Student: The target is a non-heme iron oxygenase ferredoxin subunit from Alphaproteobacteria: MAQIEGAFQRVARADELAEGAQRLIEVAGQRLLLCRSEGQVFAVQNRCTHDHEQLAGGVVRKCTIVCPYHGARFSLKTGAPFGPPAFEPLDTFPVREIDGHIEVGTAPTGR

The starting binder is this nanobody, numbered sequentially along its chain: DVQLVESGGGLVQAGGSLGLSCAASGTISDDYFAGWYRQAPGKQREMVATSFDDDLPIYADSAKGRFTISRDNAKNTVYLQMNSLKPEDTAVYYCNYLVFLSDDYAGNYWGQGTQVTVSS

Modelled complex:
Amino acid sequence: MAQIEGAFQRVARADELAEGAQRLIEVAGQRLLLCRSEGQVFAVQNRCTHDHEQLAGGVVRKCTIVCPYHGARFSLKTGAPFGPPAFEPLDTFPVREIDGHIEVGTAPTGR
Amino acid sequence: DVQLVESGGGLVQAGGSLGLSCAASGTISDDYFAGWYRQAPGKQREMVATSFDDDLPIYADSAKGRFTISRDNAKNTVYLQMNSLKPEDTAVYYCNYLVFLSDDYAGNYWGQGTQVTVSS
């Protein structure tokens, strides 16, 4: 019997998140950053794994987010860092678009 | 494939200036992040400055107000102008290009490094 994955929470209208835009959201008590890049929506932890500052306000381009404080770079698709100054990945969260809204899973991808 | 060549390093007195350049060889798209990193002996490599398309660059706190990154896409070259240099800026400086080659693959290229030494 398969494990039941976490529930999804509606967090935004799809038309409110433009290409390259980001939005802070709260899902099950967790501060996450919602990003649109190349037409896709991603949800990642808002805390940079290098300096523990917020990722909000960083650059979102080519499915990559860049921390505004020290330039740590992460894949939005996998959370993986692209080397210095970060070496630890971000948690990523499942995202779906349903009925013109964005919904985010309450548990990290791969947990 | 992409090869990066840094130049412009050297010995300079405190308070002086140096300009670094990093030329990328080979065919690359204009879809890349470029940046400068440095590593002092016994330290980990740290970001100095990162340049993105038309977005404002990001600088390390230690570089703000003193260093300026710029790019010339026609020459596939990124520059770092370093002013008001201090002995603690002494390090090997590396350029980095993160080049988006396809939807699922980005090439992460590093130069061999150029030594900057700032004497007191």
């Amino acid at each position: 019997m398969a494990q039941i994955e976490g529930a999804f929470q509606r967090v935004a209208r799809a038309d409110e998140l433009a290409e390259g835009a980001q939005r802070l959201i709260e899902v099950a008590g967790q501060r996450l950053l919602l990003c649109r890049s190349e037409g896709q929506v991603f949800a990642v932890q808002n805390r940079c794994t290098h300096d523990h500052e917020q990722l909000a306000g960083g650059v979102v381009r080519k499915c990559t987010i860049v921390c505004p404080y020290h330039g740590a770079r992460f894949s939005l698709k996998t959370g993986a860092p692209f080397g210095p100054p970060a070496f630890e990945p971000l948690d990523t969260f499942p995202v779906r678009e349903i009925d013109g809204h964005i919904e985010v899973g309450t548990a990290p991808t791969g947990r | 494939d992409v090869q990066l060549v840094e130049s412009g390093g050297g010995l300079v007195q405190a308070g002086g200036s140096l300009g670094l350049s990093c030329a990328a060889s080979g065919t690359i798209s204009d879809d890349y992040f470029a940046g400068w990193y440095r590593q002092a002996p016994g330290k980990q490599r740290e970001m100095v400055a990162t340049s993105f398309d038309d977005d404002l660059p990001i600088y390390a706190d230690s570089a703000k107000g003193r260093f300026t990154i710029s790019r010339d896409n026609a020459k596939n070259t990124v520059y770092l102008q370093m002013n008001s240099l201090k002995p603690e800026d002494t390090a090997v400086y590396y350029c980095n290009y993160l080049v988006f080659l396809s939807d699922d693959y980005a090439g992460n290229y590093w130069g061999q490094g150029t030594q900057v030494t700032v004497s007191s």

Tutor: All structures and binding effects here are computed rather than measured, so they may be mistaken.

Student: The first round is F33S/I58Y. The binder's Phe33, in CDR1, rests on target Arg61, Thr64 and Val66, while its Ile58, in CDR2, grazes target Val66 and Pro68. What would you expect this to do to binding?

Tutor: Probably weaken it, so the starting design remains the current lead. No reliable binding arrangement emerges. Serine gives up a broad nonpolar surface and tyrosine may crowd its neighbors, but either could be responsible.

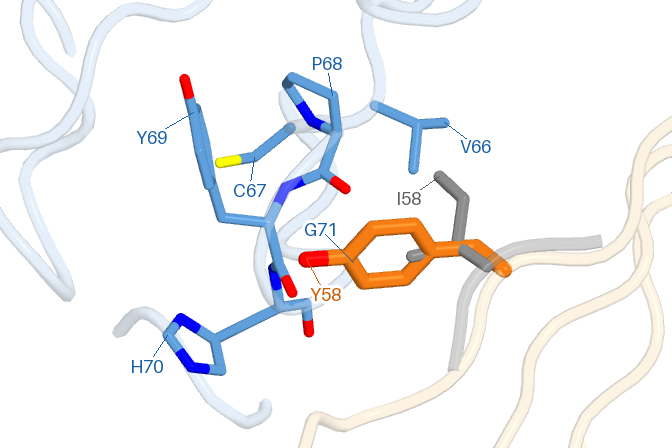
I58Y on the earlier design's pose near target Val66 and Pro68, with the old side chain gray, the new one orange and target residues blue. Throughout, dashed lines are the polar contacts of just the one model drawn; a bond that most other predictions lack is treated as absent in the text.

Student: Ile58 has only that light contact, and Asp103 in CDR3 just brushes target Lys77. If we make I58L/D103E, do we lose affinity?

Tutor: No, we are predicted to gain it, and this becomes the current lead. Leu58 packs against target Val59, and Glu103 forms a salt bridge with target Lys77. Both replacements plausibly improve reach while keeping the same chemistry.

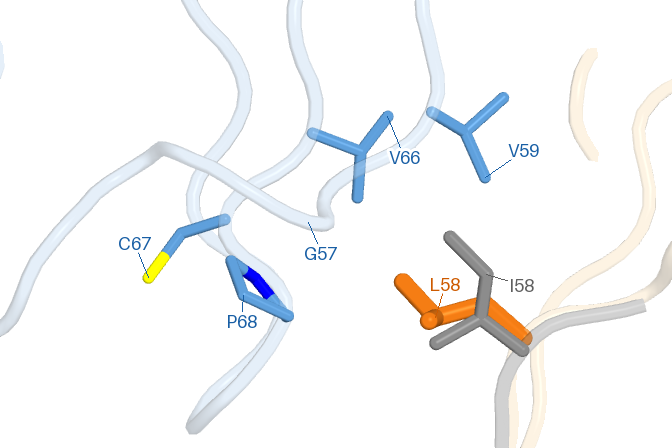
I58L, with the old binder laid onto the new pose, near target Val59, Val66 and Pro68.

Student: Phe33 now covers target Val59, Arg61, Thr64 and Val66, and Phe100 in CDR3 lies against target Lys62 and Thr64. How would binding shift with F33L/F100V?

Tutor: It would likely weaken, so we keep the current lead. Leu33 moves to target Arg73 and Val100 to target Phe82, while Glu103 picks up backbone hydrogen bonds to target Ser75 and Thr78. The binder seems to settle differently without the two rings, and its new contacts apparently don't compensate.

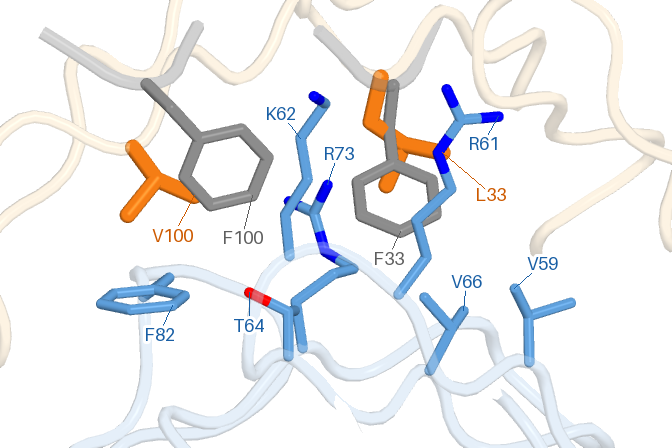
F33L/F100V among target Val59, Arg61, Lys62, Thr64, Val66, Arg73 and Phe82.

Student: Evaluate L98D/F100Y. Leu98 in CDR3 sits against target Arg73 and Phe82, and Phe100 against target Lys62 and Thr64.

Tutor: Predicted affinity drops sharply, with no dependable pose, and we discard the pair. Aspartate might seem a good partner for arginine, but it puts a charge where leucine covered an aromatic ring. Tyrosine's added hydroxyl could also contribute.

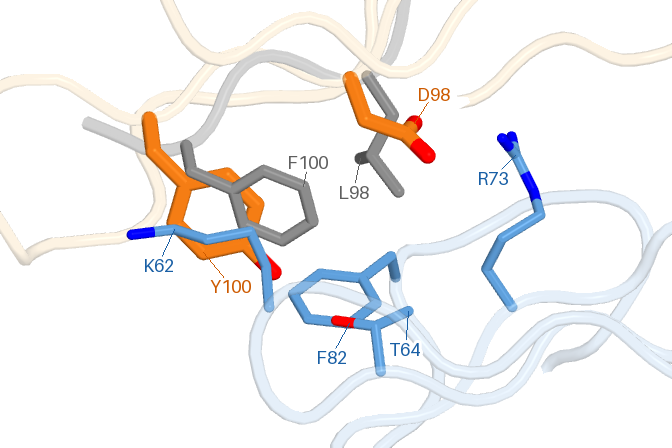
L98D/F100Y on the earlier design's pose, near target Lys62, Thr64, Arg73 and Phe82.

Student: In CDR2, Phe52 leans on target Arg61 and Leu58 on target Val59. Any binding benefit from F52D/L58T?

Tutor: None. It's a large predicted liability, and we leave it behind. The model cannot place the binder with confidence. Two smaller, more polar side chains probably suit the valine-rich target surface poorly.

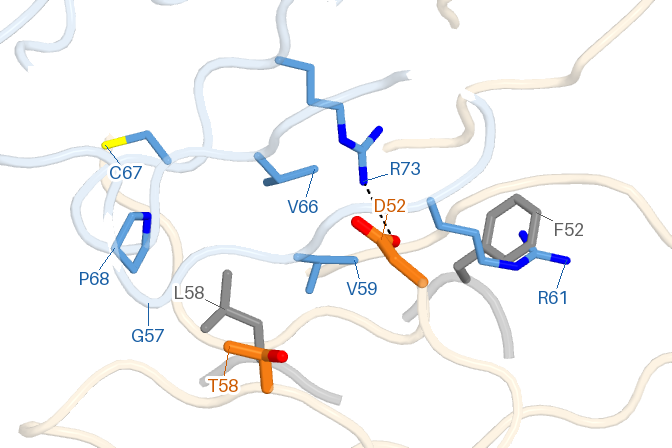
F52D/L58T near target Val59, Arg61, Val66 and Pro68.

Student: What would you expect from L58V/A106V? Leu58 touches target Val59, and Ala106 in CDR3 touches target Phe82.

Tutor: Probably weaker binding, so the current lead stands. Val106 still meets target Phe82, but Val58 hardly reaches target Val59, and the binder's framework Tyr37 loses its hydrogen bond to the backbone of target Gly71. Valine may be too short at 58.

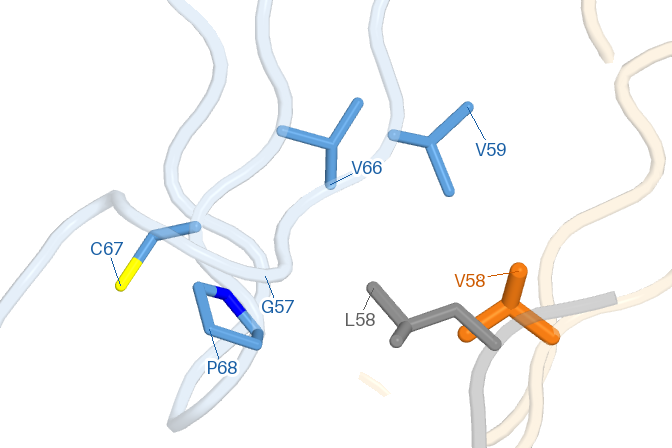
L58V near target Val59, Val66 and Pro68.

Student: Asp31 in CDR1 packs against target Lys62 and forms a salt bridge with it, while Phe100 touches that lysine and target Thr64. If we make D31E/F100Q, do we lose affinity?

Tutor: Yes, predicted affinity falls steeply, and neither is kept. No convincing complex forms. Glutamate retains the charge but changes its reach, and glutamine removes a ring from the lysine's hydrocarbon stem. Either could disturb the hold there.

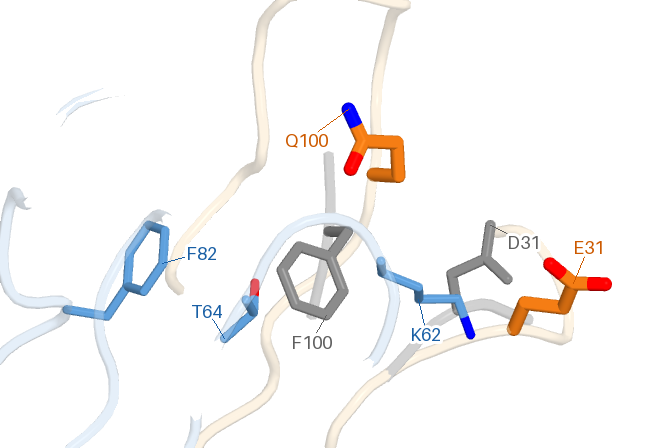
D31E/F100Q near target Lys62, Thr64 and Phe82.

Student: How would binding shift with F52V/N108D? Phe52 rests on target Arg61, and Asn108 in CDR3 hydrogen-bonds to the backbone of target Phe82.

Tutor: It would probably strengthen greatly, and this becomes the current lead. Asp108 forms a salt bridge with target Arg73 and packs against target Phe82. The binder's Val52 and Leu56 both meet target Val59. The new charge pair is an appealing explanation, though this round cannot separate the replacements.

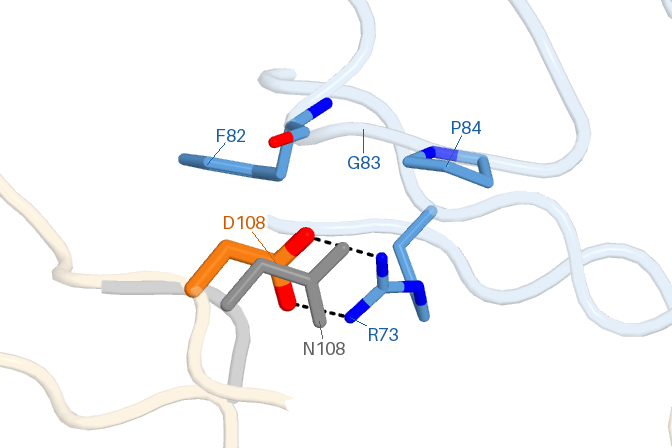
N108D near target Arg73, Phe82, Gly83 and Pro84.

Student: Evaluate N96H/L98I. Asn96 in CDR3 hydrogen-bonds to target Arg73, and Leu98 lies against that arginine and target Phe82.

Tutor: Computed affinity decreases greatly, with no trustworthy pose, so both are dropped. Histidine is bulkier than asparagine, and isoleucine branches closer to the backbone than leucine. This spot may demand a precise shape.

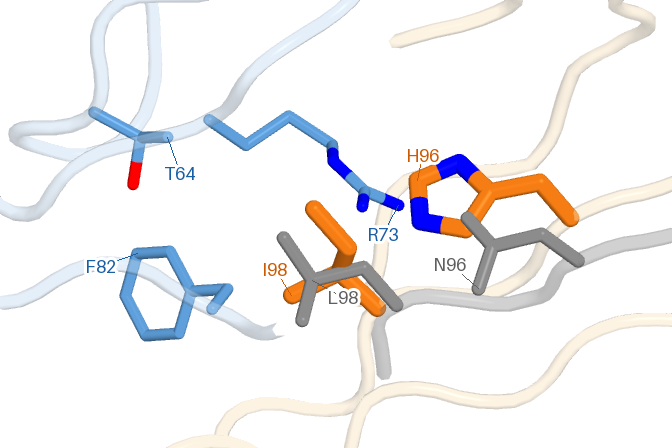
N96H/L98I near target Thr64, Arg73 and Phe82.

Student: Val52 touches target Val59, while Ser102 in CDR3 has no lasting target contact. Any benefit from V52F/S102D?

Tutor: No real benefit or harm is predicted, so the current lead stays. Phe52 meets target Arg61 and Lys62, Phe33 gains target Val59 as Leu56 loses it, and Asp102 finds no steady partner. Since restoring phenylalanine seems to cost little, Asp108 probably supplied most of the earlier gain.

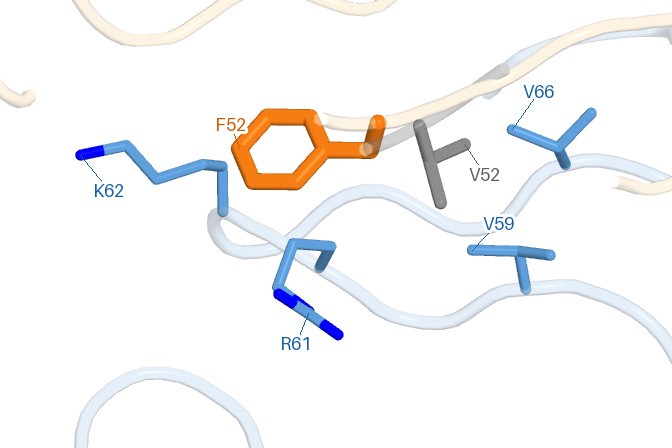
V52F near target Val59, Arg61, Lys62 and Val66.

Student: What would you expect from D31Y/L58H? Asp31 pairs with target Lys62, and Leu58 now nestles among target Val59, Val66 and Pro68.

Tutor: Probably much weaker binding, and we pass it over. The binder has no well-defined placement. The pair removes a charge partner and brings a polar ring to a hydrophobic patch, and both could hurt.

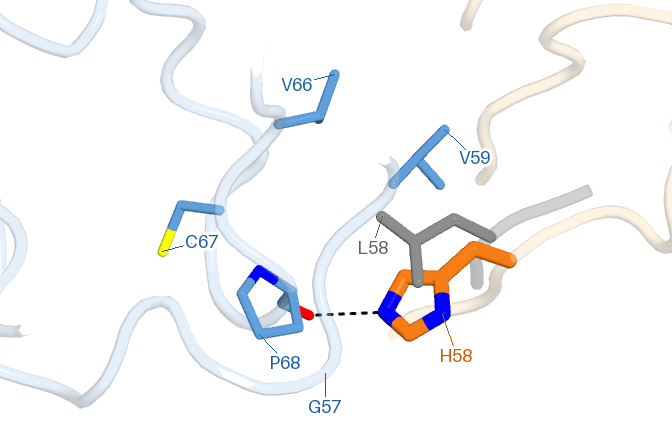
L58H near target Val59, Val66 and Pro68.

Student: Ser29 in CDR1 makes no steady target contact, and Val52 touches target Val59. If we make S29P/V52I, do we lose affinity?

Tutor: No, predicted affinity is about the same, and the current lead is unchanged. Pro29 stays clear of the target, Ile52 reaches target Val59 and Arg61, and Tyr37 adds contacts with target Arg73 and Pro85. These bring no evident gain, but position 52 appears to accept several hydrophobic shapes.

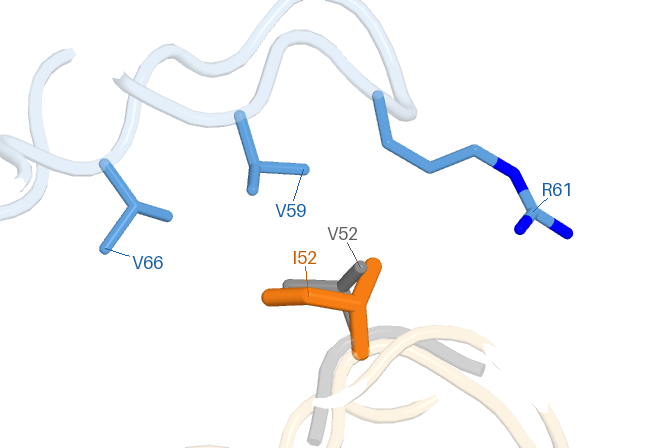
V52I near target Val59, Arg61 and Val66.

Student: Leu98 and Asp108 both touch target Arg73 and Phe82, the aspartate through a salt bridge to the arginine. How would binding shift with L98Y/D108W?

Tutor: It would likely weaken severely, so neither goes forward. No credible pose is found. Two large rings may overcrowd this area, and tryptophan cannot balance the arginine's charge.

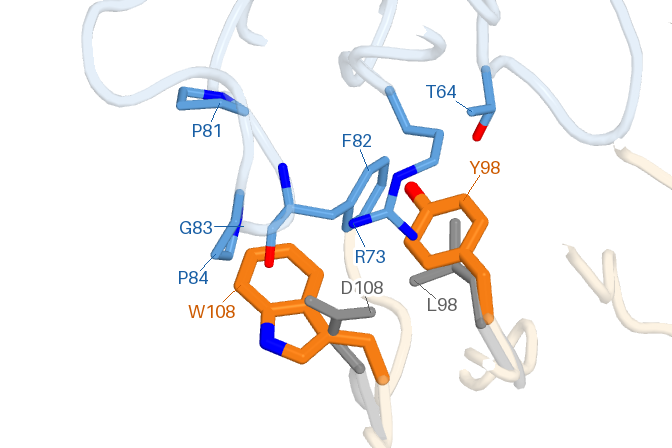
L98Y/D108W on the earlier design's pose, near target Arg73, Phe82 and Pro84.

Student: Evaluate L58V/E103D. Leu58 contacts target Val59, Val66 and Pro68, and Glu103 now makes a backbone hydrogen bond with target Lys77.

Tutor: Predicted affinity decreases, and we keep the current lead. Asp103 preserves that bond, but Val58 retains only target Val59. Both variants with Val58 fare worse, which suggests that leucine's reach matters, although each carries a second replacement.

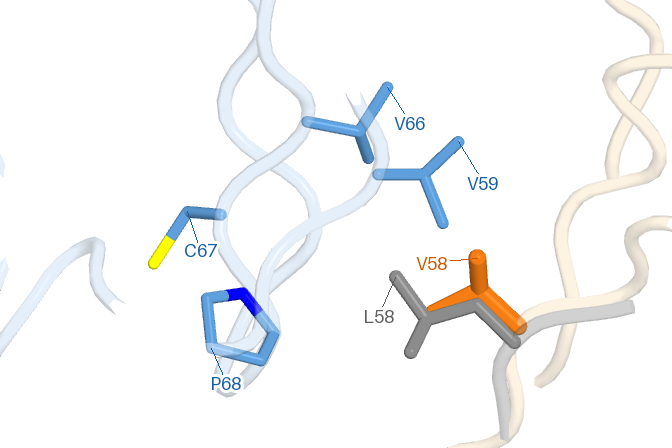
L58V beside target Val59, Val66, Cys67 and Pro68.

Student: Ala106 and Asp108 both lie against target Phe82, and Asp108 pairs with target Arg73. Any benefit from A106I/D108Y?

Tutor: None. It's a major predicted liability and is set aside. Both new residues touch target Phe82, and Tyr108 hydrogen-bonds to its backbone, but the salt bridge is gone. In the framework, Tyr37 trades target Gly71 for Arg73, and Gln44 loses its hydrogen bond to target His50. Lost charge pairing and added bulk may both contribute.

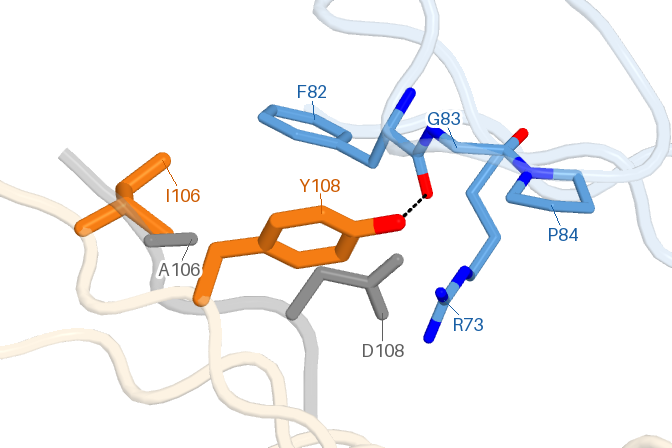
A106I/D108Y near target Arg73, Phe82, Gly83 and Pro84.

Student: What would you expect from V52F/P57S? Val52 touches target Val59, and Pro57 in CDR2 has no stable target contact.

Tutor: Probably stronger binding, making this the current lead. Phe52 covers target Val59 and Val66, although Leu58 lets go of Val66. Ser57 has no steady contact. Phenylalanine brought no gain alongside S102D, so removing the rigid proline may help the loop seat the ring, but that is an inference.

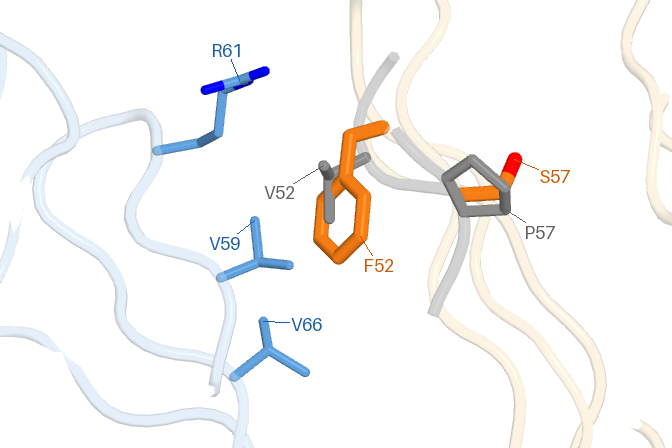
V52F/P57S near target Val59, Arg61 and Val66.

Student: Asp31 still pairs with target Lys62, and Asp54 in CDR2 has no regular partner on the target. If we make D31L/D54Y, do we lose affinity?

Tutor: Yes, modelled affinity falls a long way, so the current lead holds. Neither Leu31 nor Tyr54 makes a lasting contact. The missing salt bridge is the likeliest cause, though the pair also removes a second negative charge.

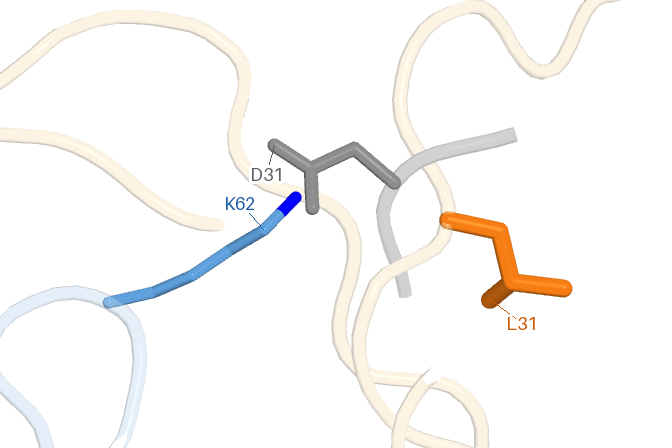
D31L near target Lys62.

Student: Phe52 covers target Val59 and Val66, and Leu98 rests on target Phe82. How would binding shift with F52G/L98G?

Tutor: It would likely weaken drastically, and the pair is rejected. No reliable complex emerges. Glycine strips hydrophobic packing from two separate patches and may loosen both loops.

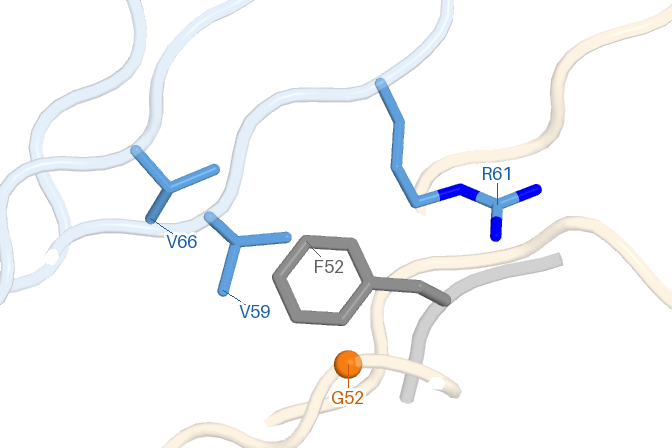
F52G near target Val59, Arg61 and Val66.

Student: Which design comes out best overall?

Tutor: The one carrying P57S/I58L/D103E/N108D, with position 52 back at its original phenylalanine. It is predicted to bind far better than the start, with a confidently modelled interface: DVQLVESGGGLVQAGGSLGLSCAASGTISDDYFAGWYRQAPGKQREMVATSFDDDLSLYADSAKGRFTISRDNAKNTVYLQMNSLKPEDTAVYYCNYLVFLSEDYAGDYWGQGTQVTVSS

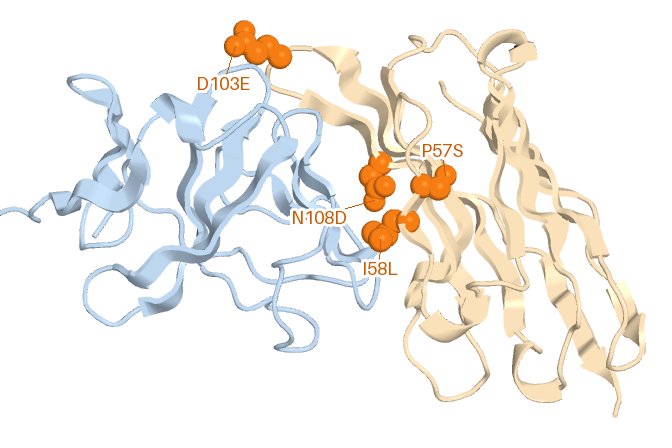
The whole final complex, with the target pale blue, the binder pale orange and side chains that differ from the start as orange spheres.

Student: What does this target want from a binder?

Tutor: The predictions favor acidic side chains facing its positive charges. The binder's Asp31 pairs with target Lys62, Asp53 with Arg61, Asp104 with Lys77 and Asp108 with Arg73. Asn96 and Tyr37 also hydrogen-bond to that last arginine, and Glu103 makes a backbone bond with target Lys77.

They also favor well-fitted hydrophobic packing. The binder's Phe33, Phe52, Leu56 and Leu58 cover the surface around target Val59, Arg61, Val66 and Pro68, with Phe100 on target Lys62 and Leu98 and Ala106 on target Phe82. Position 52 tolerates valine or isoleucine, though the best design has phenylalanine with serine at 57. The framework adds contacts, including Met47 on target His70 and Gly71, and Trp110 on target Pro84.

The predictions argue against replacing the aspartates at 31 and 108, giving up phenylalanine at 33 or 100, shortening Leu58, putting polar residues or glycine on the hydrophobic patches, and reshaping or enlarging the side chains around target Arg73 and Phe82. Because every replacement comes paired with another, these preferences are firmer as patterns than as verdicts on single residues.